# A nanobody interface with an AMP-binding enzyme C-terminal domain

A surface rich in proline, glycine, alanine and valine offers a binder few polar side chains to pair with. Recognition has to draw on small nonpolar patches and exposed backbone, and any polar group buried along the way needs a partner. This is the problem posed by the site considered here, on an AMP-binding enzyme C-terminal domain-containing protein from an unclassified Candidatus Hydrogenedentes organism. The sequence shown may be a single domain of that protein.

Target sequence: MFKTGGENVFPCEIETVLEAHPAVLYSAVIAAPDNIYDEVAHAHVMVVPGAKVTVEELEAWCREHLASFRVPRILRIHPSLPLLASGKVDKLRLREMTEET

Starting nanobody (VHH, 125 residues): QVQLVESGGGSVQAGGSLRLSCAASGNTSNIQVMGWFRQGPGKEREGVASIRISSGETYYTDSVKGRFTISQDNAKNTIYLQMNSLKPEDTAMYFCAGKARLRGPSGSPITKVYWGRGTQVTVSS

Predicted structure:
Amino acid sequence: MFKTGGENVFPCEIETVLEAHPAVLYSAVIAAPDNIYDEVAHAHVMVVPGAKVTVEELEAWCREHLASFRVPRILRIHPSLPLLASGKVDKLRLREMTEET
Amino acid sequence: QVQLVESGGGSVQAGGSLRLSCAASGNTSNIQVMGWFRQGPGKEREGVASIRISSGETYYTDSVKGRFTISQDNAKNTIYLQMNSLKPEDTAMYFCAGKARLRGPSGSPITKVYWGRGTQVTVSS
């Protein structure tokens, strides 16, 4: 959980909405610093093989299914995401990859 | 629960062909998408092809288009990957995956991804 402009944001709520999209295989939402809102949601998505979904389509999907303050500020599609042995997304590794580059 | 079992891997010369199978068992009626991933030596796992079970729509990554064909046999709960014109860079462990829609503990819809154990494909030059 983190706060965006004083509102509680739960990454799992956003991830559940993203993963309901037919083209989405895995997702991970992480908090990122923002000068105005303290922290905002950054969404990282791995799509099913060969899917042609765009960032814009996934952002529209989020706007249809989430309250506005929960919609990811940034959404990125990756060819792969770092996974734990359990098959879950390794958010610590993902945060390191995105912060250092 | 769902189990995925891959078969059909092996060694082949460049230019050759192989056909992979992935048999799904268990509660397979909730699987909406199946597909193939591969992981080569020292590389990250990458997508290869996928199929929407209800519609039969197929999708391919650029590196395999025109060479690989994904298909399904719904009576057998099985998908196939016909791999033609194989190249040494196609050498990898090939994994079957299935995406299912389930109900979570709260009764809300959730998704679950199932993976097979993999089958090795080796393409020699």
């Amino acid at each position: 959980m983190f706060k965006t402009g004083g509102e509680n944001v739960f990454p799992c709520e956003i991830e559940t909405v993203l993963e309901a999209h037919p083209a989405v295989l895995y997702s991970a939402v992480i908090a990122a610093p923002d000068n105005i809102y303290d922290e905002v949601a950054h969404a990282h998505v791995m799509v099913v093989p060969g899917a042609k979904v765009t960032v814009e389509e996934l952002e529209a999907w989020c706007r249809e299914h989430l309250a506005s303050f929960r919609v990811p500020r940034i959404l990125r599609i990756h060819p792969s995401l770092p996974l734990l042995a359990s098959g879950k997304v390794d958010k610590l590794r993902l945060r390191e990859m995105t912060e250092e580059t | 629960q769902v189990q995925l079992v891959e078969s059909g891997g092996g060694s082949v010369q460049a230019g050759g062909s192989l056909r992979l199978s992935c048999a799904a068992s268990g509660n397979t009626s909730n699987i909406q998408v199946m597909g193939w991933f591969r992981q080569g030596p020292g590389k990250e796992r990458e997508g290869v092809a996928s199929i929407r079970i209800s519609s039969g729509e197929t999708y391919y990554t650029d590196s395999v288009k025109g060479r690989f064909t994904i298909s399904q046999d719904n009576a057998k709960n099985t998908i196939y990957l016909q791999m033609n014109s194989l190249k040494p860079e196609d050498t990898a462990m090939y994994f079957c995956a299935g995406k299912a829609r389930l109900r979570g503990p709260s009764g809300s819809p959730i998704t679950k991804v199932y993976w097979g154990r993999g089958t090795q494909v080796t393409v020699s030059s």

All structures here are computer models, and all effects on binding are predicted from them rather than measured. Residues are numbered sequentially along each chain, without an antibody numbering scheme.

The site joins two stretches of the target. One runs from a helix bearing Thr16 and Glu19, through the His21–Val24 loop, into a strand carrying Leu25 and Tyr26. The other runs from strand residue Met46 into the Val48–Lys52 loop. The nanobody meets them with its three CDR loops and with framework residues, including Phe37 and Trp115. Each design is made from the current lead, initially the starting nanobody, and compared with it.

## CDR1 and CDR3

Design 1 combines Val33Pro in CDR1 with Arg101Ser in CDR3, a pair predicted to be damaging. In the lead, the binder's Val33 rests against target Val48, while its Arg101 has no consistent partner. The variant cannot be placed on the target with confidence. Proline removes a backbone NH and restricts the chain, which could distort CDR1, but the two substitutions cannot be judged separately.

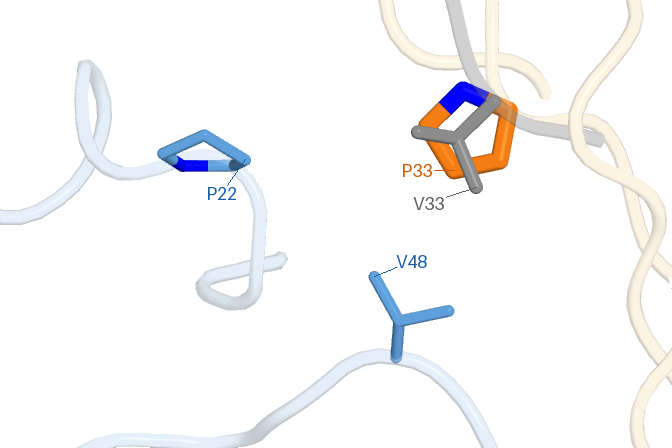
Val33Pro beside target Pro22 and Val48, with the old side chain in gray, the new one in orange and target residues in blue. Dashes in these pictures mark polar contacts in a single prediction; some don't hold up in repeat predictions, and the text doesn't count them.

Design 2 makes the CDR3 substitution Pro109Leu, which is predicted to be tolerated, with no clear gain or loss. Proline and leucine both only graze target Thr16, so the larger side chain finds little to bury. A contact appears between binder Arg101 and target Ala20 without an evident benefit. The lead is unchanged.

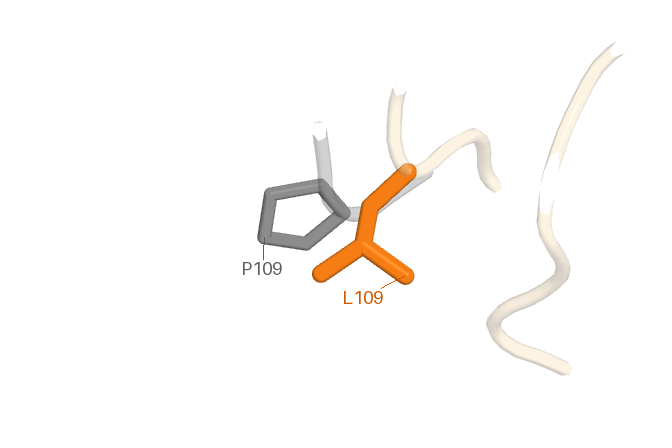
Pro109Leu, with no target residue near enough to be drawn.

In design 3, Lys99Arg in CDR3 is predicted to be severely damaging. The binder's Lys99 donates hydrogen bonds to the backbone of target Glu19, His21 and Val24, where the helix gives way to the loop. With arginine, no reliable binding mode emerges. The charge is the same, so geometry is the likely cause: a compact ammonium group can sit among several carbonyl oxygens in a way that a broad, flat guanidinium may not.

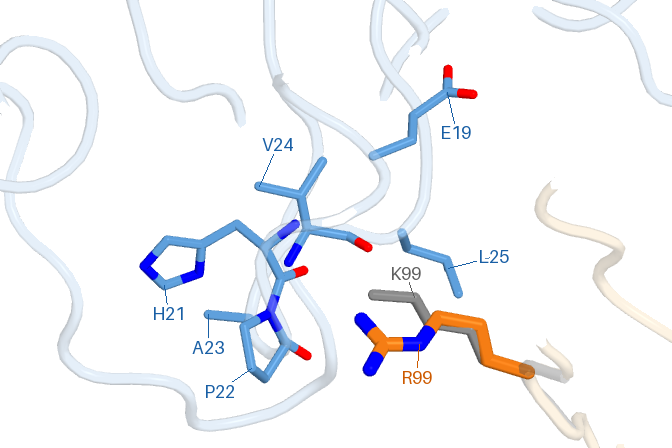
Lys99Arg superimposed on the lead's pose, with target Glu19, His21, Val24 and their neighbors.

## CDR2 and CDR3 at the two target loops

Design 4 introduces Ser50Lys in CDR2, and the predicted damage is again severe. The binder's Ser50 lies against target Pro49 and hydrogen-bonds to its backbone, whereas the lysine variant has no dependable placement. A long, charged side chain probably cannot fit where a short hydroxyl group reaches the target's main chain.

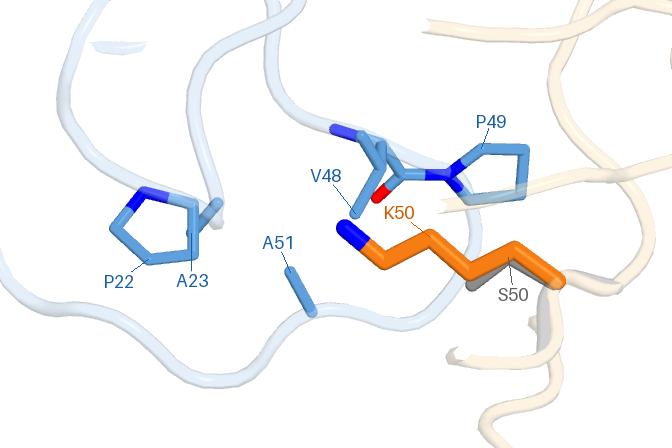
Ser50Lys overlaid on the lead's pose, near target Val48, Pro49 and Ala51.

Lys99Ile and Val113Phe, both in CDR3, make up design 5 and are together predicted to be highly damaging. Isoleucine cannot supply the three backbone hydrogen bonds of the binder's Lys99. Phenylalanine adds bulk where valine already meets target Leu25 and Tyr26. Either change could explain why the modelled complex becomes uncertain, although design 3 shows that altering position 99 alone can be enough.

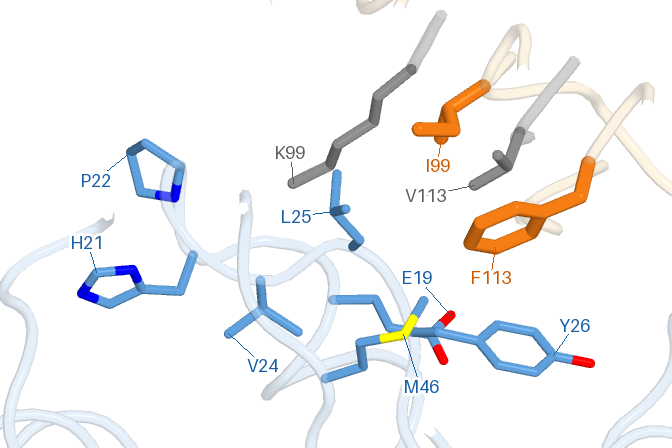
Lys99Ile and Val113Phe, with target residues including Glu19, His21, Val24, Leu25 and Tyr26.

Design 6 carries Ser50Tyr, which is predicted to be very damaging. Tyrosine keeps a hydroxyl but holds it at the far end of a rigid ring, presumably too far out to reproduce serine's bond to target Pro49. No convincing complex is obtained, and the starting nanobody remains the lead.

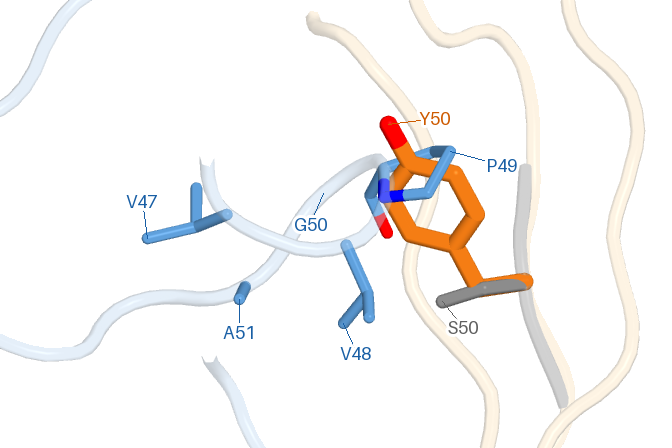
Ser50Tyr placed on the lead's pose, alongside the target segment from Val47 to Ala51.

## Along CDR2 and its neighboring loops

Design 7, with Arg52Ile in CDR2, is predicted to be advantageous. The binder's arginine lies against target Pro22, while isoleucine makes no persistent contact, so the contacts do not explain the gain. One possibility is that a flexible, charged side chain is costly to hold against proline without an acidic partner. This design becomes the current lead.

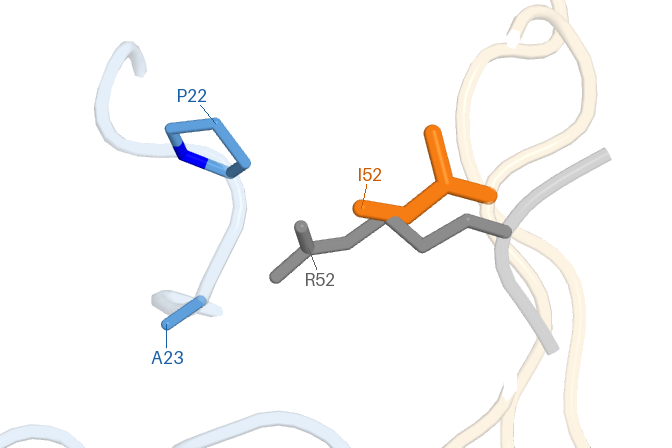
Arg52Ile near target Pro22 and Ala23.

Design 8 adds Ser50Thr and is predicted to be strongly damaging. In the current lead, the binder's Ser50 touches target Val48 as well as Pro49 and retains its hydrogen bond. Threonine keeps the hydroxyl and adds just one methyl group, yet the binding mode is no longer well defined. This suggests very little spare room, or a hydroxyl orientation that a branched side chain cannot adopt.

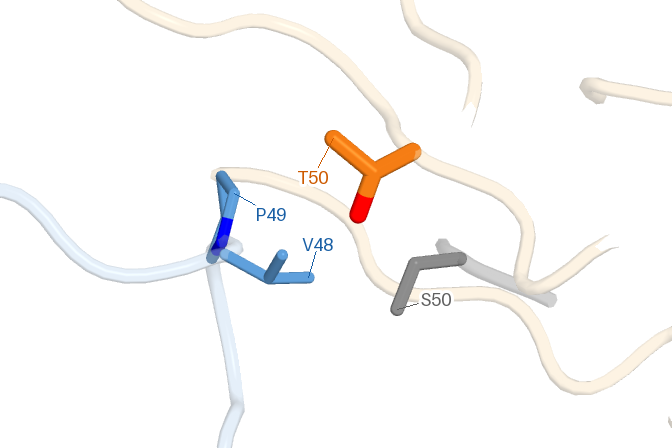
Ser50Thr beside target Val48 and Pro49.

Gly56Ser, the CDR2 substitution in design 9, is predicted to be tolerated and essentially neutral. Neither residue keeps up a contact with the target, so the added hydroxyl seems to have nothing to offer the interface. The lead retains glycine.

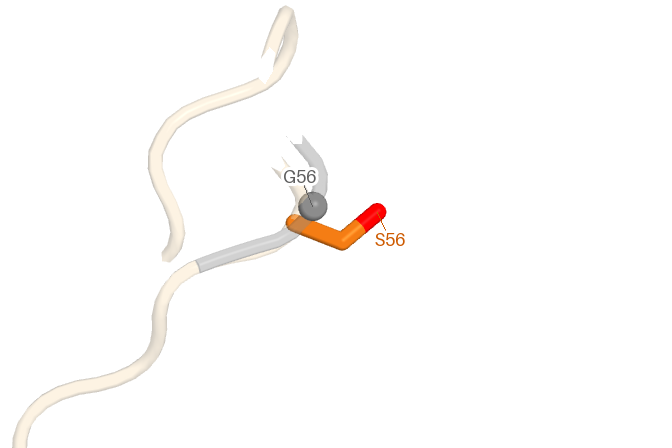
Gly56Ser, with no target residue within drawing range.

Design 10 pairs Val33Met in CDR1 with Pro109His in CDR3, and the combination is predicted to be damaging. Methionine still meets target Val48, but the binder's Ser50 loses its contact with that residue. Histidine gives up proline's marginal contact with target Thr16. The longer methionine may disturb the fit around Val48, though neither substitution is tested alone.

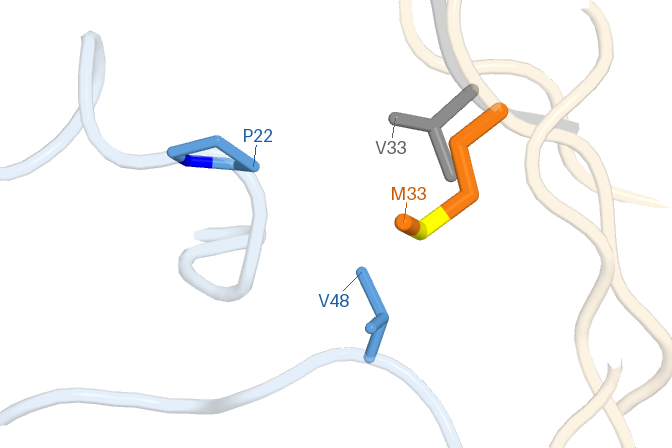
Val33Met with target Pro22 and Val48.

For design 11, Ser50Phe in CDR2 with Thr111Ala in CDR3, the prediction is heavily damaging. Phenylalanine has no hydroxyl for the backbone of target Pro49, and alanine shortens a side chain that rests on target Glu19. The variant's position on the target is unresolved. The other replacements of Ser50 make phenylalanine a sufficient explanation, leaving the effect of Thr111Ala unknown.

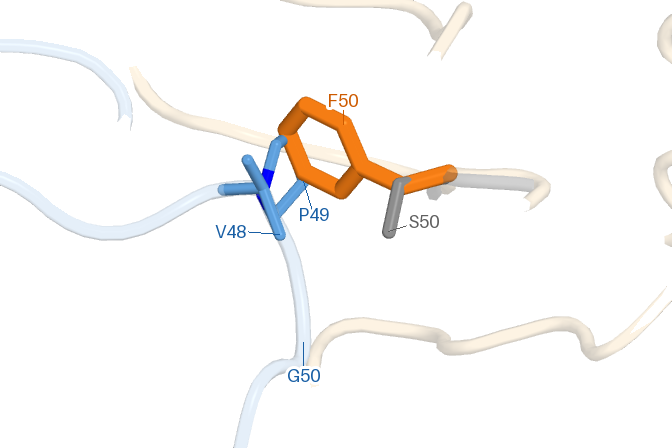
Ser50Phe superimposed on the lead's pose, next to target Val48, Pro49 and Gly50.

In design 12, the CDR2 substitution Tyr59Leu is predicted to be advantageous. Tyrosine contacts only target Gly50, whereas leucine reaches both Gly50 and Ala51. A smaller, branched aliphatic group may follow this turn of small residues more closely than a flat ring does. The current lead now carries Ile52 and Leu59.

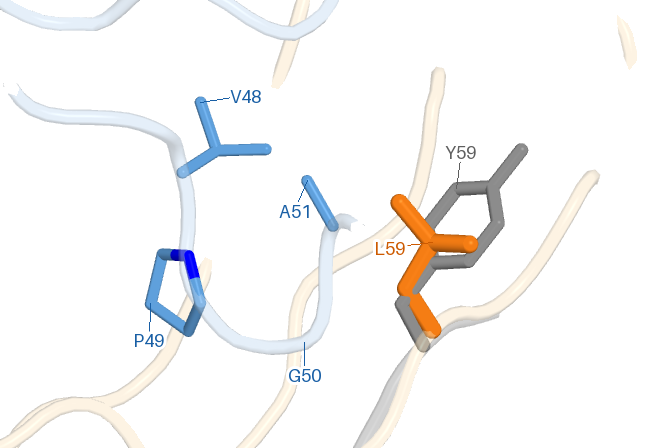
Tyr59Leu beside the target loop from Val48 to Ala51.

Design 13 applies Pro109Leu to this new lead, and it is again predicted to be tolerated, with no appreciable change. Both side chains merely brush target Thr16, consistent with a position at the rim of the interface. Proline is kept.

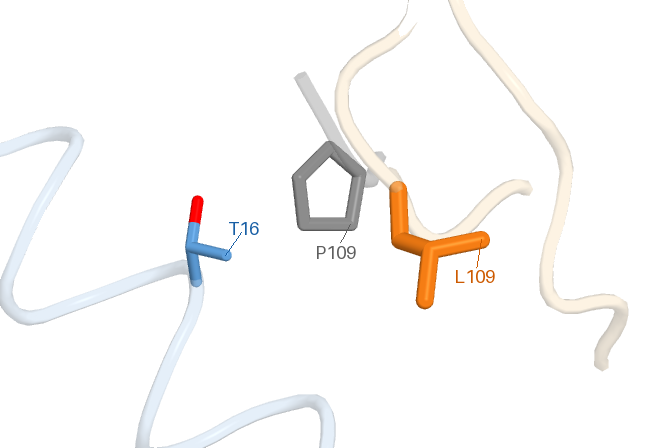
Pro109Leu near target Thr16.

With Ser50Met, design 14 is predicted to be severely damaging. The binder loses serine's hydrogen bond to target Pro49 and its close fit against Val48 and Pro49, and no trustworthy arrangement replaces them. Even a flexible, uncharged side chain appears too large here.

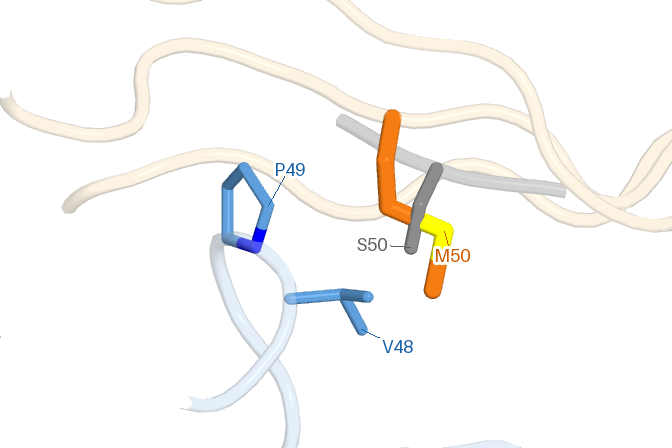
Ser50Met overlaid on the lead's pose, with target Val48 and Pro49.

## The Pro22 loop and the flanking helix and strand

Design 15 combines Gln32Leu in CDR1 with Ile52Tyr in CDR2, and the pair is predicted to be advantageous. Where isoleucine has no lasting contact, tyrosine lies against target Pro22 and hydrogen-bonds to its backbone. Aromatic rings often pair well with proline, and tyrosine does so without restoring arginine's charge. Binder position 32 has no stable contact before or after, so tyrosine is the likelier contributor, but its effect is not isolated.

The surrounding contacts also shift. Binder Lys99 gains a contact with target Leu25, and binder Lys65 comes near the like-charged target Lys52. The binder's Ser50, Arg101 and Thr111 lose their close contacts with target Val48, Ala20 and Glu19, respectively. Both substitutions pass into the current lead.

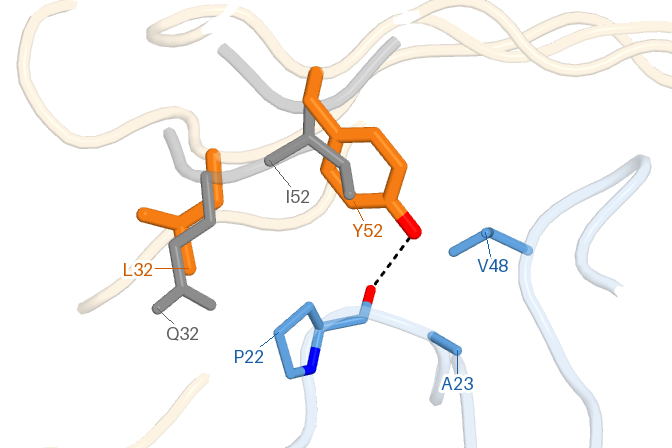
Ile52Tyr and Gln32Leu, with target Pro22, Ala23 and Val48.

Design 16 makes Thr111Leu and Val113Ala in CDR3, which together are predicted to be strongly damaging. Leucine contacts target Ala20 in place of threonine's faint contact with Glu19, and binder Trp115 gains a contact with target Met46. Alanine still touches target Leu25 and Tyr26, so no obvious lost contact accounts for so large an effect. Its single methyl may cover that nonpolar patch poorly, or leucine may displace the loop. Neither substitution is kept.

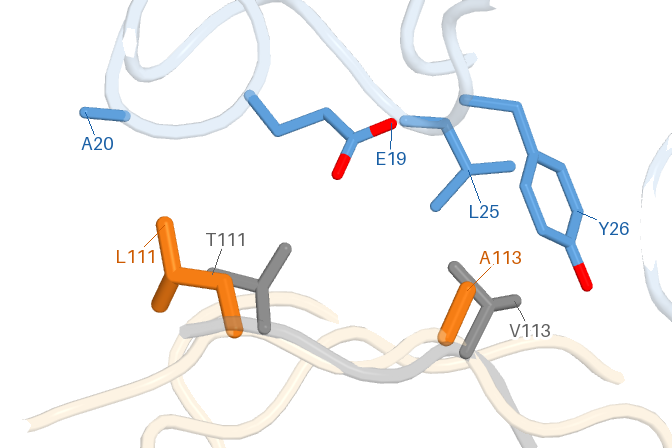
Val113Ala and Thr111Leu, with target Glu19, Ala20, Leu25 and Tyr26.

## The resulting interface

Design 15 is the best overall. It differs from the starting nanobody by Gln32Leu, Arg52Tyr and Tyr59Leu, and is predicted to bind much more favorably, with a confidently modelled interface.

Final nanobody: QVQLVESGGGSVQAGGSLRLSCAASGNTSNILVMGWFRQGPGKEREGVASIYISSGETLYTDSVKGRFTISQDNAKNTIYLQMNSLKPEDTAMYFCAGKARLRGPSGSPITKVYWGRGTQVTVSS

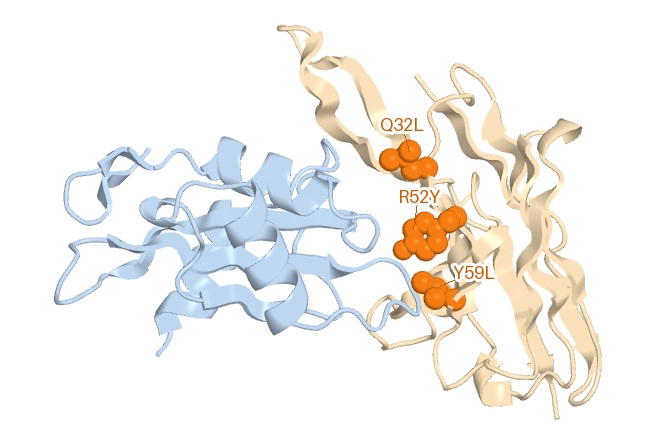
The whole final complex, with the target in pale blue, the binder in pale orange and the side chains that differ from the start as orange spheres.

The predictions favor a binder that reaches the target's exposed backbone with precisely sized donors. Lysine at binder position 99 serves target Glu19, His21 and Val24, and serine at position 50 serves Pro49. Even the conservative Lys99Arg and Ser50Thr are strongly disfavored, as is every larger side chain tried at position 50.

Around these anchors, the models favor uncharged side chains that match the surface: leucine at binder position 59 against target Gly50 and Ala51, and tyrosine at position 52, rather than arginine, against Pro22. Binder Val33 on target Val48, and Val113 on Leu25 and Tyr26, are best retained, although their replacements occur only in pairs. Binder positions 56 and 109 offer no predicted gain from the substitutions tried.

The framework completes the modelled interface. Binder Phe37 covers target Leu25, Met46 and Pro49, while Trp115 rests against Tyr26 and hydrogen-bonds to it. Binder Asp62 forms a salt bridge with target Lys52, with the like-charged binder Lys65 nearby, but none of these framework positions is varied. Above all, the predictions favor leaving Ser50 and Lys99 intact and refining the fit around them.